# Fitting a minibinder to the copper resistance protein CopZ

The surface covered by this binder was a patch of helix and loop on CopZ, a copper resistance protein from an unclassified Candidatus Micrarchaeota archaeon. It offered an exposed aromatic ring, accessible backbone and a rim of charged side chains. The 90-residue minibinder lay against it with its first and third helices.

Target sequence: MKKVFKVTGMHCRSCVKRIEGALDDIGVRAKADFARGEVEAEWDEYASDEARVVATIAKEGYKVVGR

Starting binder: SYNLDRAADLGNRIVATQSQIDDELAKSRPDVGRLRRLERRADRLIVEAEMYLRKMRQAGDTSEDAITVAANFGFLVASQEQLKREIAAQ

Computed backbone of the complex, before any changes:
Amino acid sequence: MKKVFKVTGMHCRSCVKRIEGALDDIGVRAKADFARGEVEAEWDEYASDEARVVATIAKEGYKVVGR
Amino acid sequence: SYNLDRAADLGNRIVATQSQIDDELAKSRPDVGRLRRLERRADRLIVEAEMYLRKMRQAGDTSEDAITVAANFGFLVASQEQLKREIAAQ
């Protein structure tokens, strides 16, 4: 499963590392696009789900919009 | 738009360069020569991104994406000013 999330609140240099690292910790491959405020995430739908991805991003202090 | 896409690409390259500066500063013995080269690279990328942002504004692009890219670029400029102070303290 692969999805691009629109994310607000990425107002730090470390945001890319924090988001990508937090998603990696739950087995989700992620690429953050700081300039556009987007996160592309890819996961095995039998190992994770969209709700868990969104919750992980939110736990880091960022907001997923357009859901 | 071409100018928006170019500005976004350059913005992401600035973030990557500033991240490399952060990684080097975190070392027990940072390489000042490397820090100054990375600083100059980020400065050059900022100048180039400003040109595309100016062209984007001149073309009247008021899309949400254009607003987002411009706002996030402003943060990168402020971040670069902070990093210059940290590098100078080495």

The target's F34 sat in the middle of the patch, flanked by R13 on one side and D33, A35 and R36 on the other, with the loop carrying M10 and H11 nearby. All structures and binding outcomes here came from computer prediction, and none was measured in the lab.

## 1. N72Q

The binder's N72, on helix 3, hydrogen-bonded to the backbone of the target's F34 and A35 and rested against F34. Compared with the starting design, N72Q was predicted to enhance affinity.

Glutamine bonded to the backbone of M10 and F34 and packed against F34 and A35. Its extra methylene probably let the amide bridge separate stretches of the target. The replacement was kept.

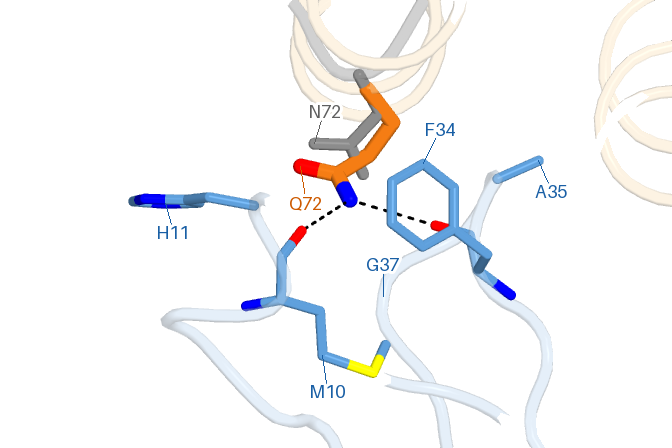
N72Q beside the target's M10, H11, F34 and A35, with the old side chain in gray, the new one in orange and target residues in blue. Here and below, any dashes link polar atoms that lie close in one sampled model; a bond that most other predictions lack is treated as absent in the text.

## 2. Q72F

Q72F put an aromatic ring in place of the binder's amide linking the target's M10 and F34. With it in the sequence, predicted affinity was far lower.

The model found no reliable way to dock this variant. Phenylalanine is bulky and its side chain cannot hydrogen-bond to backbone, either of which could have mattered. Q72 stayed.

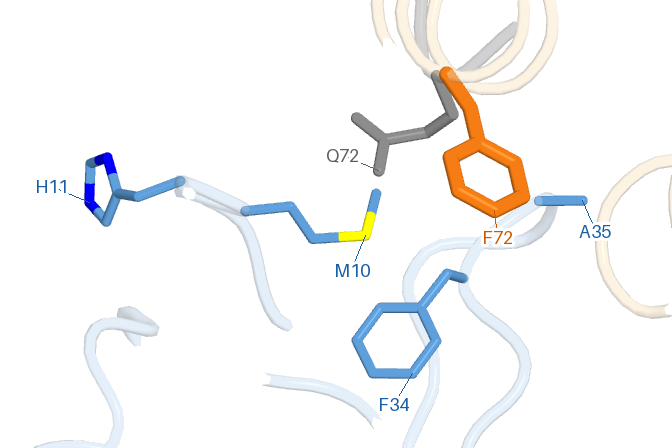
Q72F with the target's M10, H11, F34 and A35.

## 3. V15F

On helix 1, the binder's V15 touched only the target's F34. By the model's reckoning, the V15F variant was a much stronger binder than the best design so far.

The ring reached R13 and V16 as well as F34, plausibly filling space that valine left open. Elsewhere, the binder's Q18 gained a hydrogen bond to R13 and its D9 a salt bridge to R36, while polar links to the target's K17 disappeared. F15 was carried forward alongside Q72.

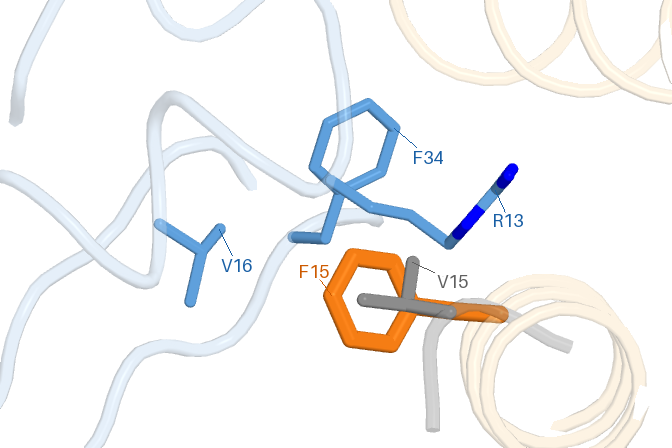
V15F among the target's R13, V16 and F34.

## 4. Q72N

Q72N shortened the binder's side chain that spanned M10 and F34, restoring the original asparagine with F15 now present. The binder was expected to bind less tightly.

Asparagine returned to the backbone of F34 and A35 and let go of M10. This echoed the first trial and suggested that reach mattered with either residue at position 15. Glutamine was retained.

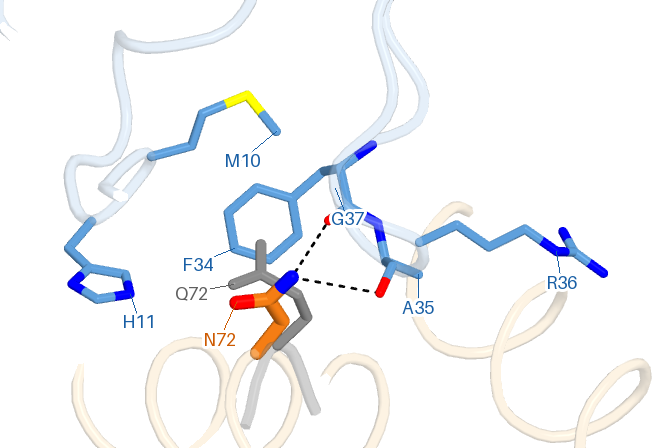
Q72N near the target's M10, F34, A35 and R36.

## 5. Q72I

Besides bonding to backbone, the binder's Q72 packed against F34 and A35, and Q72I tried a branched hydrocarbon there. The best design so far remained the better predicted binder by a wide margin.

Isoleucine preserved the packing but made no hydrogen bonds. Nonpolar contact alone was apparently insufficient beside these backbone groups, and the replacement was dropped.

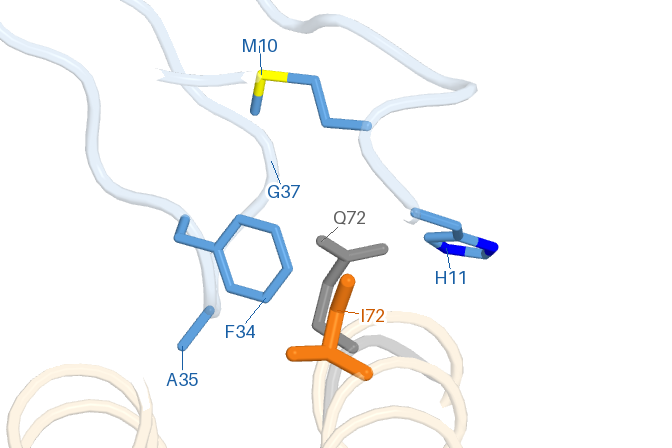
Q72I next to the target's M10, F34 and A35.

## 6. F15L

F15L exchanged the binder's ring lying against R13, V16 and F34 for an aliphatic side chain. The predicted association with the target seemed to hold.

Leucine still touched R13 and F34, though not V16, and the binder's S19 and D23 regained their links to K17. Aromaticity therefore looked dispensable here. With no clear gain, F15 stayed.

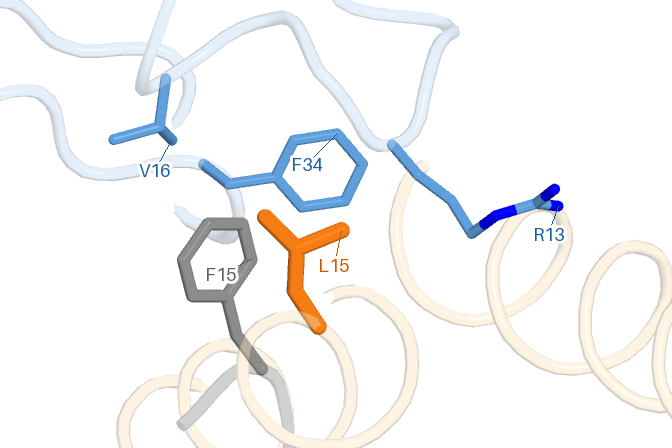
F15L with the target's R13, V16 and F34.

## 7. F15S

F15S placed a small polar residue at the same binder position, where phenylalanine covered R13, V16 and F34. It was predicted to reduce affinity sharply.

Serine made no consistent contact with the target, the binder shifted, and its Q18 came away from R13. Removing so much nonpolar bulk probably took away a support for the whole arrangement. The variant was set aside.

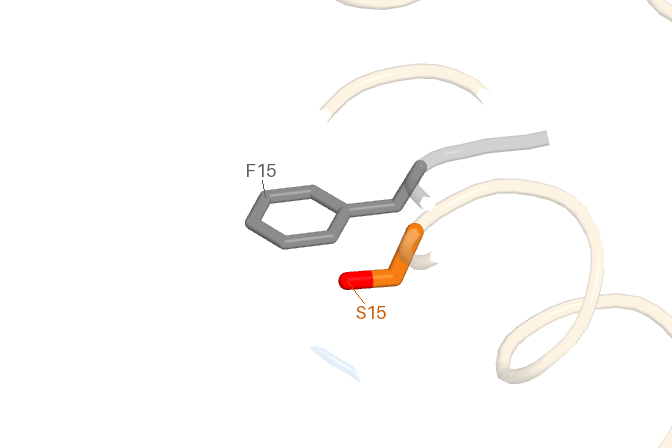
F15S with the two binders superimposed and no target residue near enough to draw.

## 8. F75L

The binder's F75, on helix 3, leaned on the target's H11 and F34. Once F75L was in the sequence, computed affinity was lower.

Leucine touched the same residues, so the contacts explained little, although a flat ring may have fitted them better. The binder's S79 gained a hydrogen bond to R13, while its D65 came close to the target's like-charged E38. Leucine was not adopted.

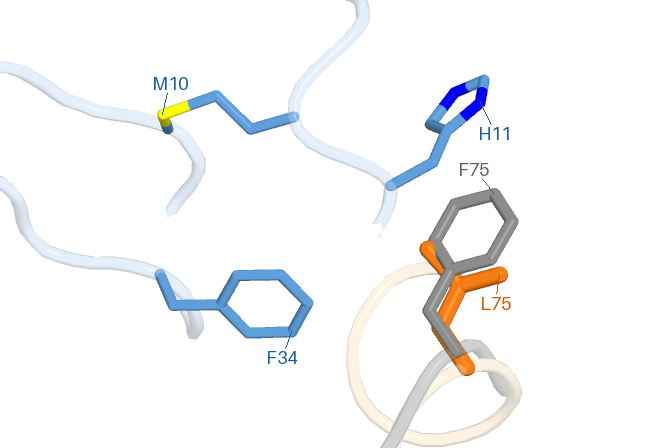
F75L beside the target's M10, H11 and F34.

## 9. Q18N

Q18N trimmed a helix 1 residue of the binder that both hydrogen-bonded to R13 and packed against it. The model judged the variant about as good a binder as the best design so far.

Asparagine kept the packing without the hydrogen bond, which suggested that this bond contributed little. Q18 remained in place.

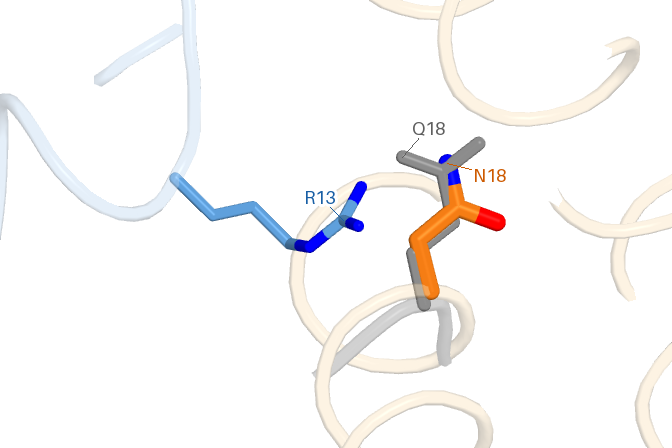
Q18N alongside the target's R13.

## 10. F75H

F75H swapped the binder's phenyl ring against H11 and F34 for an imidazole. With this replacement, the binder was expected to bind more tightly.

Histidine had the same partners and no new hydrogen bond. Elsewhere, the binder's D22 settled against R13 and its D9 lost the salt bridge to R36. Given the leucine result, a flat but more polar ring may have suited this spot, though the contacts did not establish why. H75 joined F15 and Q72.

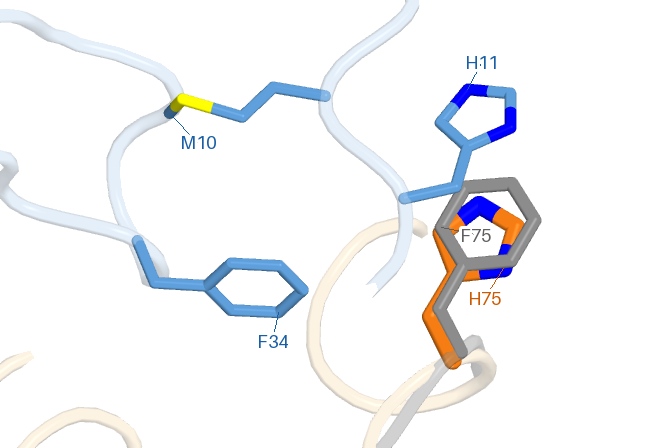
F75H with the target's M10, H11 and F34.

## 11. Q72W

Q72W introduced tryptophan where the binder's glutamine bonded to the backbone of M10 and F34. In the prediction, the best design so far was much the better binder.

No dependable binding arrangement emerged. Tryptophan can donate a hydrogen bond, but its rigid indole was probably too large for a site that had also rejected phenylalanine. Q72 was kept.

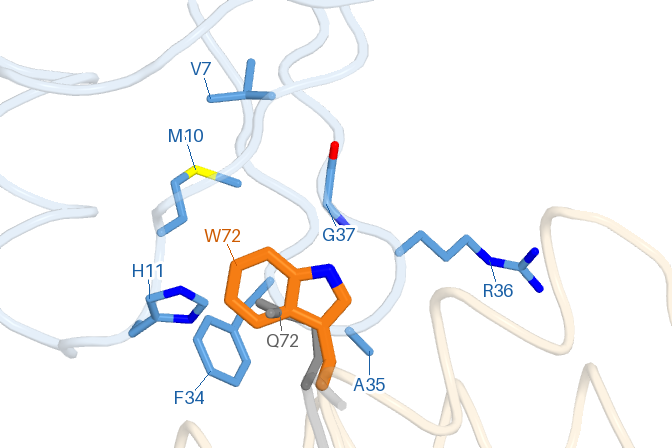
Q72W amid the target's M10, H11, F34, A35 and R36.

## 12. N12Y

The binder's N12, on helix 1, hydrogen-bonded to the target's D33 and to the backbone of F34 and A35. With N12Y, the modelled association seemed to deteriorate severely.

The model could not place the binder with any certainty. Tyrosine's hydroxyl sits at the far end of a large ring and was unlikely to reproduce the bonds of a compact amide. N12 stayed.

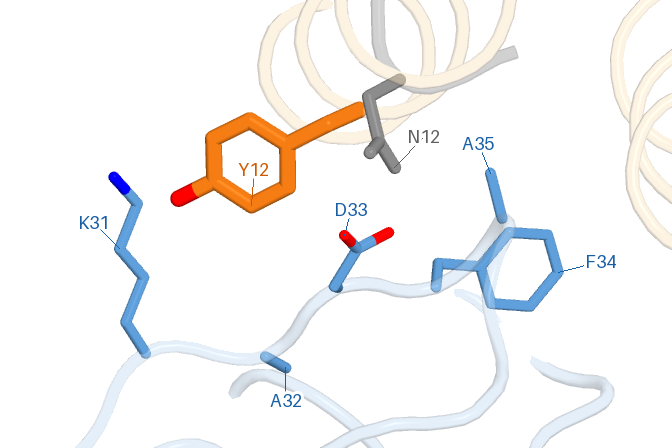
N12Y near the target's D33, F34 and A35.

## 13. F15M

F15M substituted a flexible, sulfur-containing chain for the binder's ring on R13, V16 and F34. It was predicted to reduce affinity greatly.

The variant gave no trustworthy complex, leaving no contacts to explain the result. Since leucine had been tolerated earlier, hydrophobicity alone seemed insufficient. Shape or rigidity may have counted, although leucine was tested before H75 arrived. F15 was retained.

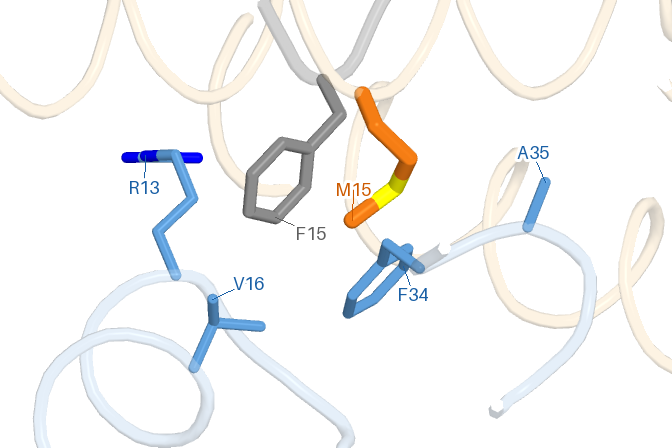
F15M overlaid on the earlier design's pose, with the target's R13, V16, F34 and A35.

## 14. N12E

N12E put a longer, acidic side chain in place of the binder's amide that bonded to D33 and the backbone of F34 and A35. Predicted affinity came out far lower.

Again the docking was uncertain. Glutamate normally cannot donate hydrogen bonds and might have repelled D33. Together with tyrosine, it pointed to a site needing a small, neutral amide, and it was discarded.

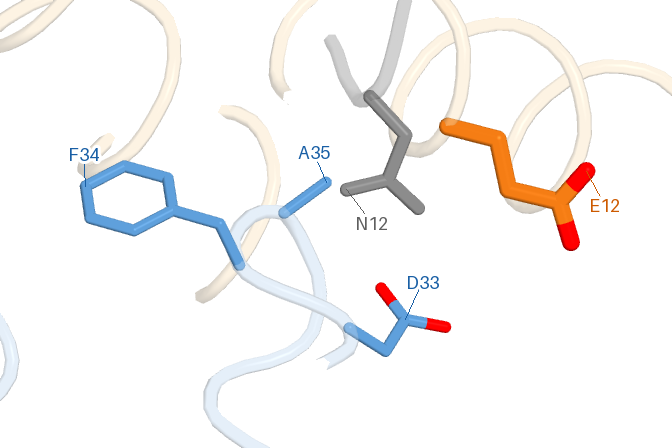
N12E overlaid on the earlier design's pose, with the target's D33, F34 and A35.

## 15. Q72T

Q72T offered a short, branched side chain with a hydroxyl where the binder's glutamine joined M10 to F34. By the model's reckoning, this was a far weaker binder than the best design so far.

Threonine packed against F34 and A35 and bonded to the A35 backbone, but lost the bonds to M10 and F34. Polarity apparently needed the right length and geometry too. Q72 stayed.

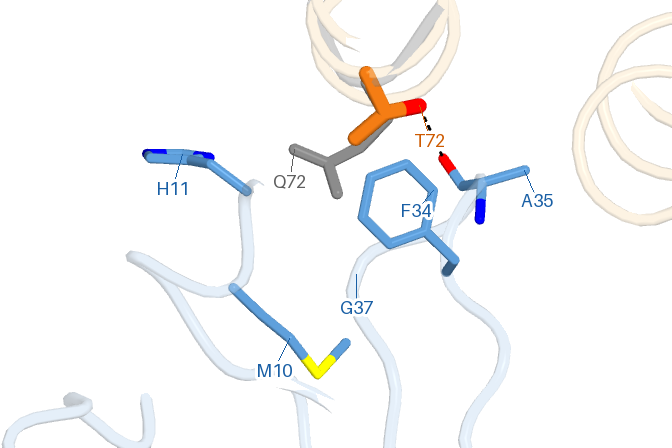
Q72T beside the target's M10, F34 and A35.

## 16. L76M

The binder's L76, on helix 3, rested on the target's F34. With L76M, the binder was expected to bind less tightly.

Methionine touched A35 as well, and the binder's D9 regained its salt bridge to R36. However, its N12 lost the bond to the F34 backbone and its D22 no longer packed against R13. The longer chain may have disturbed the surrounding fit, and leucine was kept.

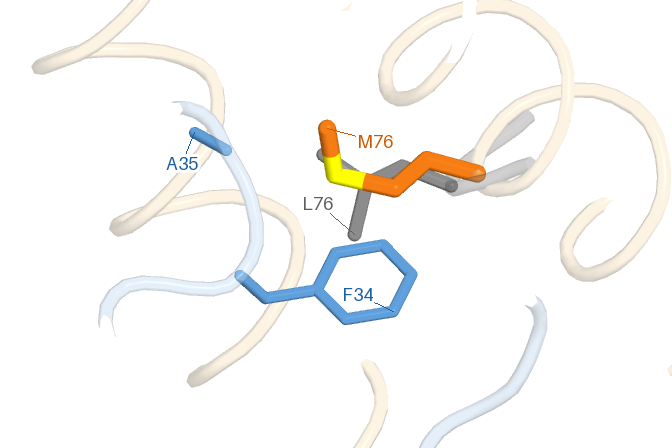
L76M against the target's F34 and A35.

## The resulting design

The best design overall carried V15F/N72Q/F75H. It was predicted to bind far better than the starting sequence, with a confidently modelled interface.

Final binder: SYNLDRAADLGNRIFATQSQIDDELAKSRPDVGRLRRLERRADRLIVEAEMYLRKMRQAGDTSEDAITVAAQFGHLVASQEQLKREIAAQ

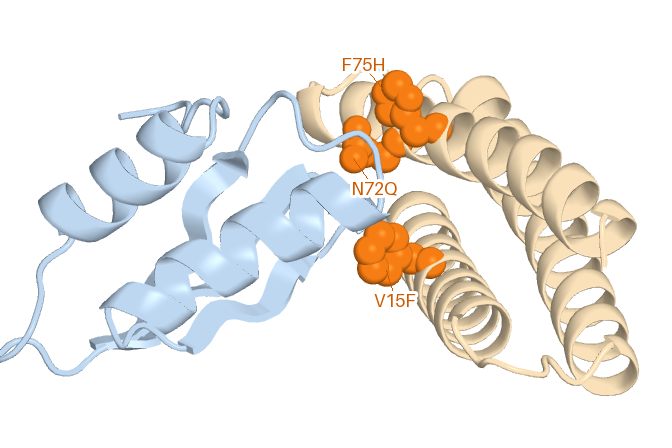
The whole final complex, with the target in pale blue, the binder in pale orange and the side chains that differ from the start as orange spheres.

## What CopZ wants from a binder

The predictions favored enclosing the target's F34 while hydrogen-bonding to the backbone around it. At binder position 15, that meant a substantial hydrophobic residue reaching toward R13: phenylalanine or leucine, rather than valine, serine or methionine. Histidine was preferred at position 75, against H11 and F34, and leucine over methionine at 76.

The backbone contacts favored amides of the right length: asparagine at binder position 12, beside D33, and glutamine at 72, reaching M10 and F34. The choices to avoid were aromatic rings at either position, glutamate at 12, and shorter or purely nonpolar side chains at 72.

At the rim, the binder's position 18 accepted either amide. Its D5, D22 and D65 formed modelled salt bridges with the target's R36, R13 and K6, respectively, but were never replaced, so their importance remained untested.